The target is bacterial thioredoxin, a small protein that reduces disulfide bonds. The site is a short helix and the loops around it, and the binder is a helical minibinder of 80 residues. All structures and binding changes here are computed, not measured in the lab.

Target sequence: MISEIKDTNFAEIIKSSSEPVVVDFWASWCGPCKMLAPVIDEISGEIGDKAKFFKLNVDENPVTSTQYKIASIPTVMVLKNGEVVDTLVGFRPKDAIKSVIEKHI

Starting binder: GMNEEEAYREFRRIYREELGGEEPDEEAIREGFREFMRRFREFKELAKKVGISEREFMRSFMRLVARREAHEFLARKRAQ

This is the structural model for those sequences.
């Protein structure tokens, strides 16, 4: 459901998006990341076209992870007009994440 | 930045921290470090293009790989 974003297309996707972009930074070895994934899926369905949702595997995409100073995972990052407008570090319940995203819609 | 010997010592330190007291397999650490260096060289041109210094990229990427390699070692040990 949520598309992958990669080092090779990150800048273009961010630049071309007029809606807020939400990026879930994760890795396969991260248990809390796996617990967060269905929560993000649920939020994306509820928010619909008001934001774009992507996931980024930090093991496969170390350049973007470094560029945005991702020091721990999971991290949910919200970008608007090419700029980071919010960051949530660590596992958070659905309502907390959704509220942060909705501030930028 | 960091010379290769300094890089290895830092990689080992991060790897051991992730093990949480388990005794390391020193050969596994060295193999993980070799994999890190191979991948670091693969990605550093792209990192340069987006304005990340080599030192910053090495430090950030090393943490990710060392933690992953240690986690995979623990998973294999427990799956026996």
């Amino acid at each position: 459901m949520i598309s992958e974003i990669k080092d090779t297309n990150f800048a273009e996707i961010i630049k071309s998006s007029s809606e807020p972009v939400v990026v879930d930074f994760w890795a396969s070895w991260c248990g809390p990341c796996k617990m967060l994934a269905p929560v993000i899926d649920e939020i994306s369905g509820e928010i619909g076209d008001k934001a774009k949702f992507f996931k980024l595997n930090v093991d496969e995409n170390p350049v973007t992870s470094t560029q945005y100073k991702i020091a721990s995972i999971p991290t949910v990052m919200v970008l608007k007009n090419g700029e980071v407008v919010d960051t949530l570090v660590g596992f958070r319940p659905k309502d907390a994440i959704k509220s942060v995203i909705e501030k930028h819609i | 930045g960091m010379n290769e010997e300094e890089a290895y010592r830092e990689f080992r330190r991060i790897y051991r921290e992730e093990l949480g007291g388990e005794e390391p397999d020193e050969e596994a650490i060295r193999e993980g470090f070799r994999e890190f260096m191979r991948r670091f060289r693969e990605f550093k041109e792209l990192a340069k293009k987006v304005g990340i210094s080599e030192r910053e990229f090495m430090r950030s990427f090393m943490r990710l790989v060392a933690r992953r390699e240690a986690h995979e070692f623990l998973a294999r040990k427990r799956a026996q």

At the start, binder residues F43, L46, A47, I52, F57 and F61 cover the target helix at P62, V63, T66 and Q67. Binder S60 hydrogen-bonds to target T66, and binder E56 forms a salt bridge with target K69. Binder R39, L64, R68 and H71 meet the target loops at W29, V58 and D59. Each round is compared with the incumbent, the best design so far.

Round 1 makes S53→P and R68→K and is predicted to bind better, becoming the incumbent. K68 lies against target W29 and D59 as the arginine did, while loop position 53 has no steady contact. Binder L64 gains target P62, and binder A47 eases off target V63. Proline may stiffen the loop, but neither replacement is isolated.

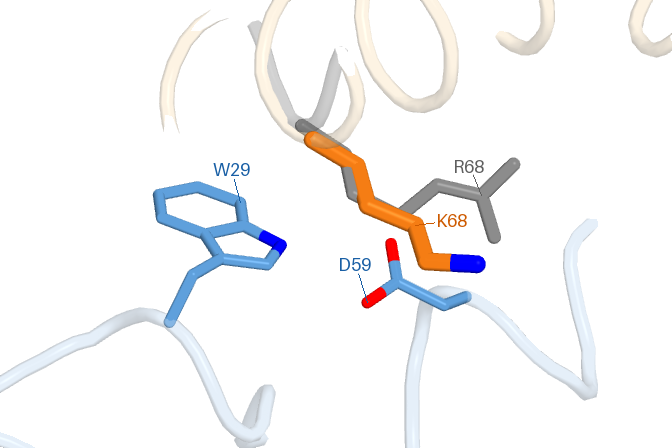
R68→K beside target W29 and D59, with the old side chain gray, the new one orange and target residues blue. Dashes in these pictures mark polar contacts in a single prediction; the discussion ignores those that don't recur across predictions.

Round 2 combines R41→E, F61→V, R63→M and L64→I, which are predicted to improve binding and are kept. V61 only grazes target P62, where phenylalanine packed, and I64 keeps that proline but loses target V58. Positions 41 and 63 make no steady contact here. These sparser contacts do not explain the gain.

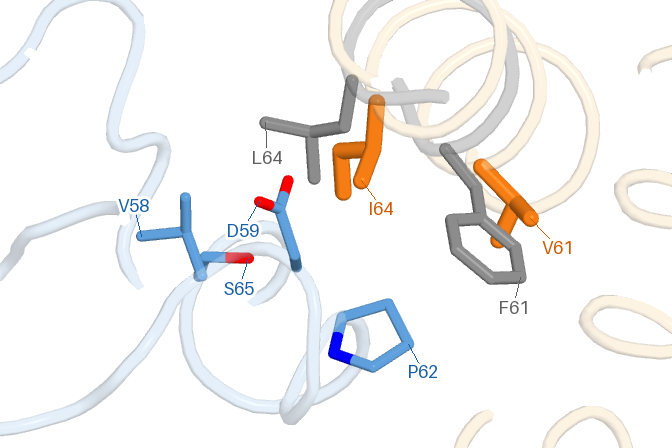
L64→I and F61→V with target V58, D59, P62 and S65.

In round 3, F43→M, A47→L and E56→R are expected to reduce affinity greatly. The binder can no longer be placed reliably. The set removes the ring covering target P62 and V63 and puts a positive charge where glutamate paired with target K69; either could be costly.

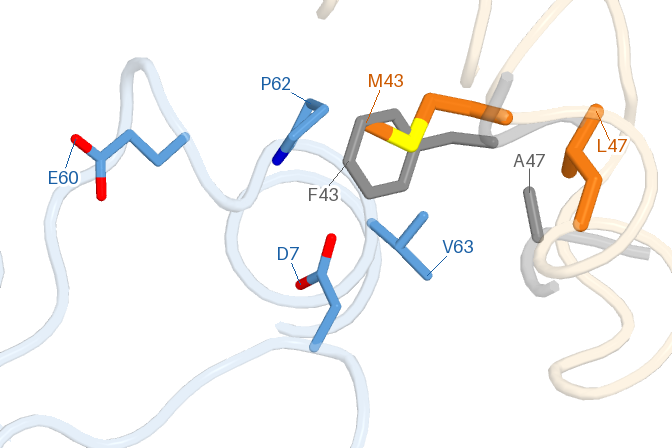
F43→M and A47→L with target D7, E60, P62 and V63.

Round 4 tries V50→L and I52→R, and is predicted to bind far worse, again with no dependable binding mode. In the incumbent, I52 rests on target V63, T66 and Q67, whereas V50 is peripheral. A charged arginine plausibly suits that snug position poorly.

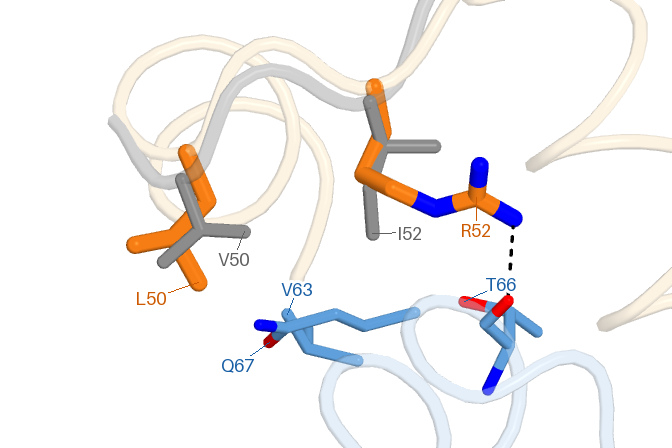
I52→R and V50→L with target V63, T66 and Q67.

Round 5, Y8→F with R39→V, is predicted to be helpful, and both carry forward. R39 gives up its hydrogen bond to the backbone of target D59, and valine just brushes target P62. Position 8 stays off the interface. The bond appears dispensable, though the contacts leave the improvement unexplained.

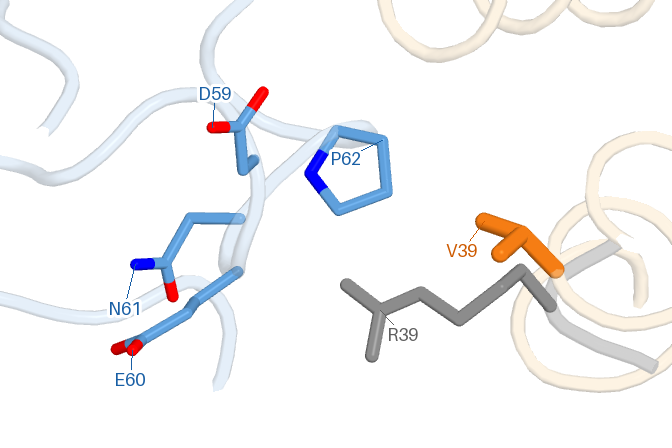
R39→V with target D59, E60, N61 and P62.

Round 6 brings N3→S, Y15→F and L46→M, which are predicted to leave binding about the same, so the incumbent stays. Methionine takes over leucine's packing against target D7 and V63, as suits a similarly sized nonpolar residue. Positions 3 and 15 have no lasting contact, and binder E56 stops packing against target T66.

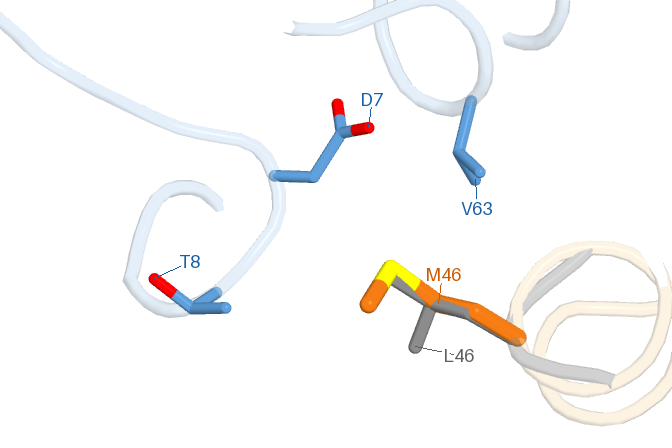
L46→M with target D7, T8 and V63.

Round 7 repeats L46→M alongside R59→L and M62→I. This set is expected to enhance affinity and joins the incumbent. M46 again meets target D7 and V63, while positions 59 and 62 make no steady contact. The contrast with round 6 suggests that the accompanying replacements matter, perhaps through the binder's own fold.

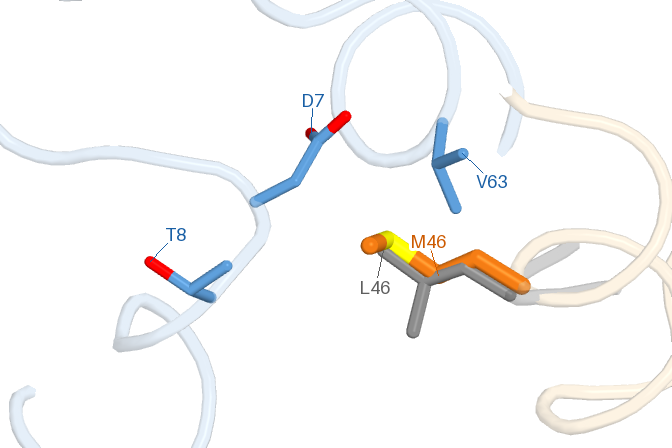
L46→M beside target D7, T8 and V63.

In round 8, V39→R, F43→Y, P53→E and H71→N are predicted to impair binding. R39 regains its bond to the backbone of target D59, and Y43 adds one to that of target E60 while keeping its packing. N71 still meets target W29, and position 53 remains out of contact. Added hydrogen bonds may not repay the cost of taking polar groups out of water, and losing the loop proline could also contribute.

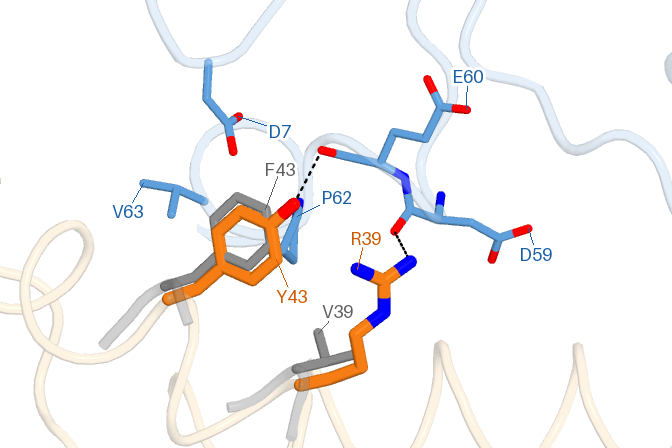
F43→Y and V39→R with target D59, E60, P62 and V63.

Round 9 makes F43→V, S60→V and K68→R, and is predicted to be very harmful. No trustworthy complex emerges. Valine has less reach than phenylalanine over target P62 and V63, and cannot make serine's hydrogen bond to target T66. R68 was accommodated in the starting design, so the valines are the likelier causes.

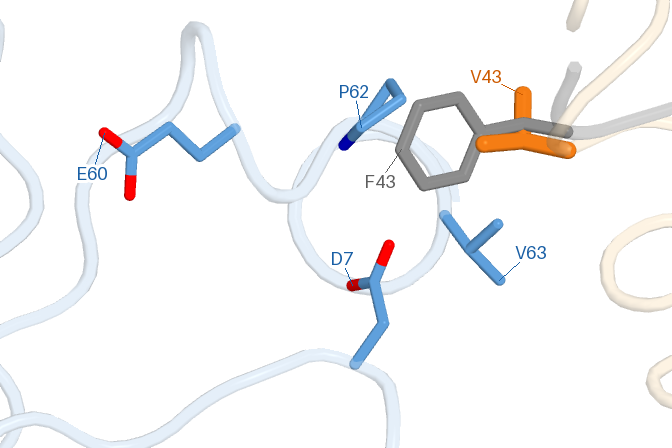
F43→V with target D7, E60, P62 and V63.

Round 10 pairs F43→Y with K68→M and is predicted to bind far worse. Tyrosine again bonds to the backbone of target E60. M68 keeps target D59 but loses target W29. A positive side chain suits a place between an acid and an aromatic ring, so its removal may hurt, although tyrosine could share the blame.

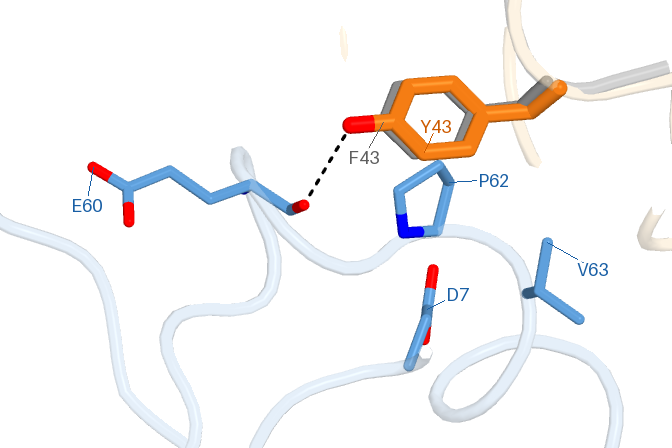
F43→Y with target D7, E60, P62 and V63.

With A47→W, M63→I and R67→Y, round 11 is expected to reduce affinity sharply. In the current incumbent, M63 packs against target A71, and R67 bonds to that residue's backbone while lying on target W29. Both links to target A71 disappear and the binder shifts, though Y67 keeps the tryptophan contact. Despite its bulk, W47 only skims target V63.

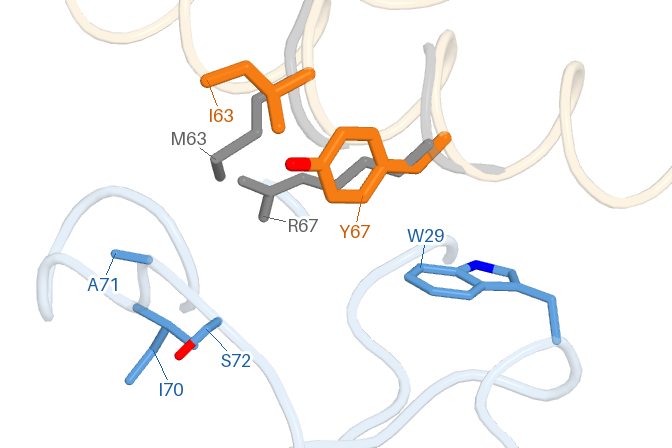
R67→Y and M63→I with target W29, I70, A71 and S72.

Round 12 introduces I64→N and H71→Y, which are predicted to impair binding severely. Asparagine abandons isoleucine's packing on target P62 for glancing contact with target V58 and S65. Y71 stays on target W29, but binder K68 loses target D59. Lost nonpolar cover is one plausible cause, and the larger ring at 71 another.

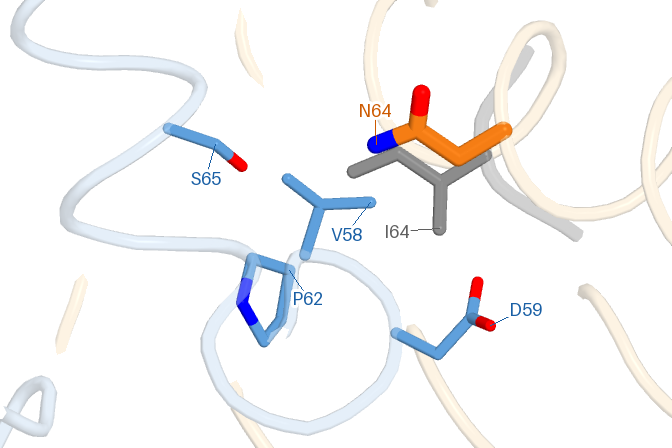
I64→N with target V58, D59, P62 and S65.

Round 13, V50→W with F57→M, is predicted to bind much worse. W50 packs against target V63, which valine scarcely reached, and M57 retains target P62, V63 and T66. The contacts alone do not explain the drop; flexible methionine may fill the space less well than a ring, or tryptophan may crowd it.

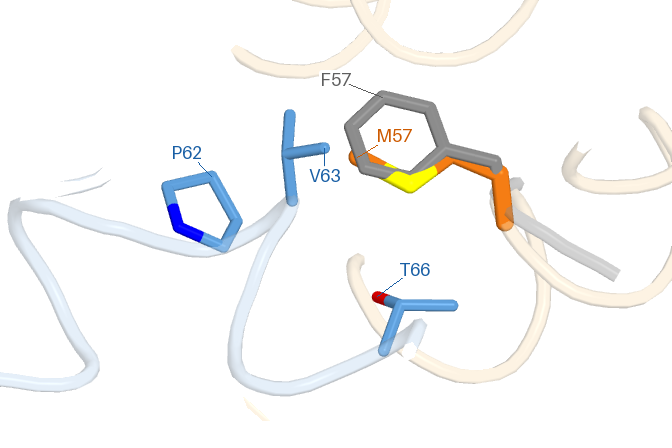
F57→M with target P62, V63 and T66.

In round 14, F43→I and R67→F are predicted to be very harmful, leaving the binder's placement uncertain. Phenylalanine cannot supply arginine's hydrogen bond to target A71. Like methionine and valine earlier, isoleucine may be a poor substitute for the flat ring on target P62 and V63, though none was tried alone.

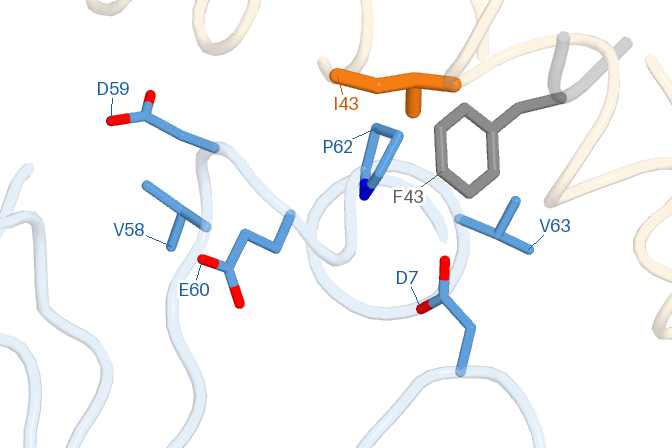
F43→I, laid onto the earlier design's pose, with target D7, E60, P62 and V63.

Round 15 tries V39→T and F43→H, which are predicted to be harmless but bring no clear gain, so the incumbent stands. H43 keeps target P62 and loses target V63, T39 has no steady contact, and binder M46 picks up target T8. Histidine's flat ring may preserve enough of phenylalanine's shape.

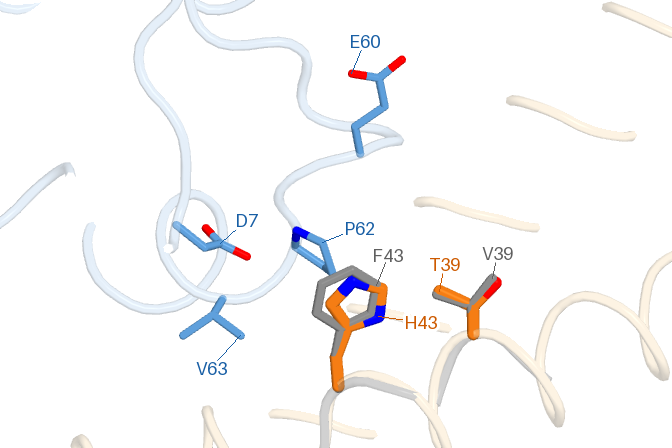
F43→H and V39→T with target D7, E60, P62 and V63.

Round 16 combines I52→T, E56→Q and H71→Y, and is expected to reduce affinity greatly. T52 retains only a faint touch on target T66. Q56 bonds to that residue's backbone but forfeits the salt bridge to target K69. Y71 stays on target W29, and binder I64 gains target D59. The new contacts seemingly cannot offset the lost packing and charge pairing.

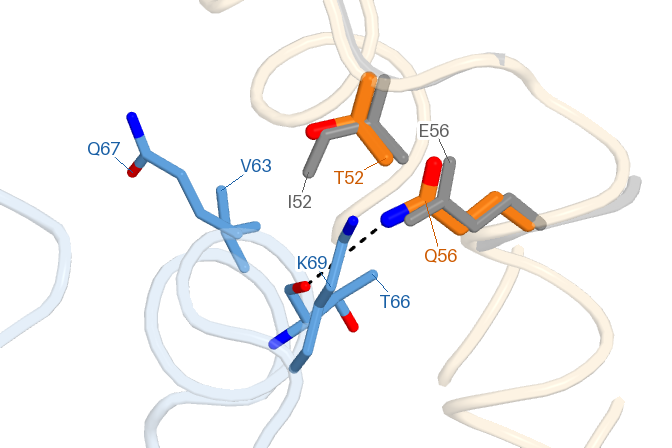
I52→T and E56→Q with target V63, T66, Q67 and K69.

Round 17 makes F43→N and I64→R and is predicted to bind worse. N43 holds target P62 but not V63. R64 leaves target P62 to hydrogen-bond with the backbone of target S65 and I70, and binder M63 loses target A71. Polar bonds again seem a poor trade for nonpolar packing.

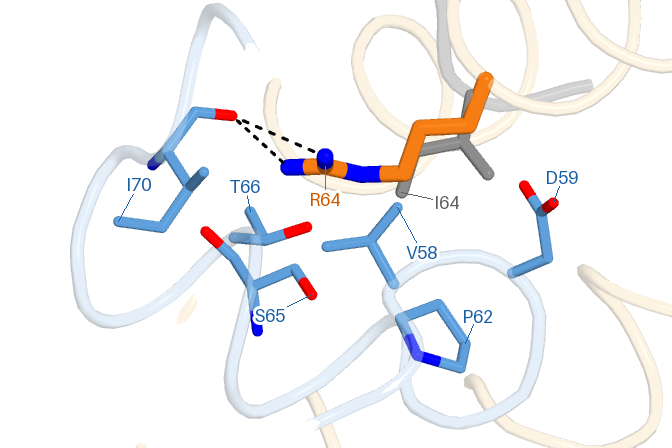
I64→R with target P62, S65, T66 and I70.

The best design overall is the incumbent from round 7, which carries the replacements of rounds 1, 2, 5 and 7 and is predicted to bind far better than the start, with a confidently modelled interface.

Final binder: GMNEEEAFREFRRIYREELGGEEPDEEAIREGFREFMRVFEEFKEMAKKVGIPEREFMLSVIMIVARKEAHEFLARKRAQ

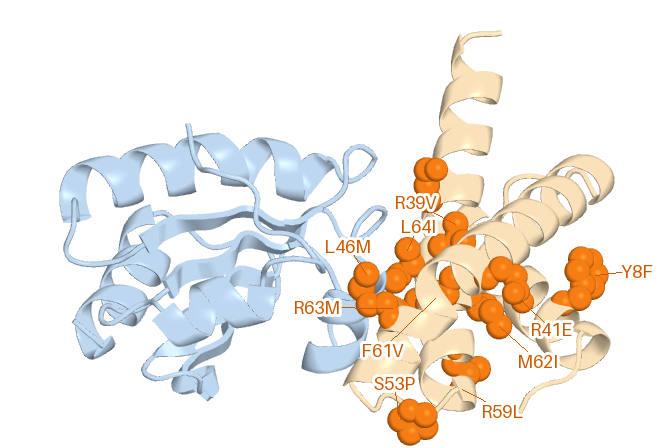
The final complex, with the target pale blue, the binder pale orange and side chains that differ from the start as orange spheres.

The predictions favor a binder that covers target P62, V63 and T66 with nonpolar side chains: flat rings at binder positions 43 and 57, and aliphatic residues at 46, 52 and 64. Around that core, they favor an acid at 56 for target K69 and a small hydroxyl at 60 for target T66. Toward the target loops, M63 and R67 hold target A71, and R67, K68 and H71 gather around target W29, with the lysine also meeting target D59.

Because replacements always came in groups, each preference is an inference. Histidine appears tolerated at binder position 43, but the predictions disfavor sets that put aliphatic residues, tyrosine or asparagine there, make 52 or 64 polar, or remove the charges at 56, 67 or 68. Extra hydrogen bonds to the target backbone bring no predicted gain in these sets. The favored designs keep the core's chemistry and change conservatively within it, more freely at its edges and beyond.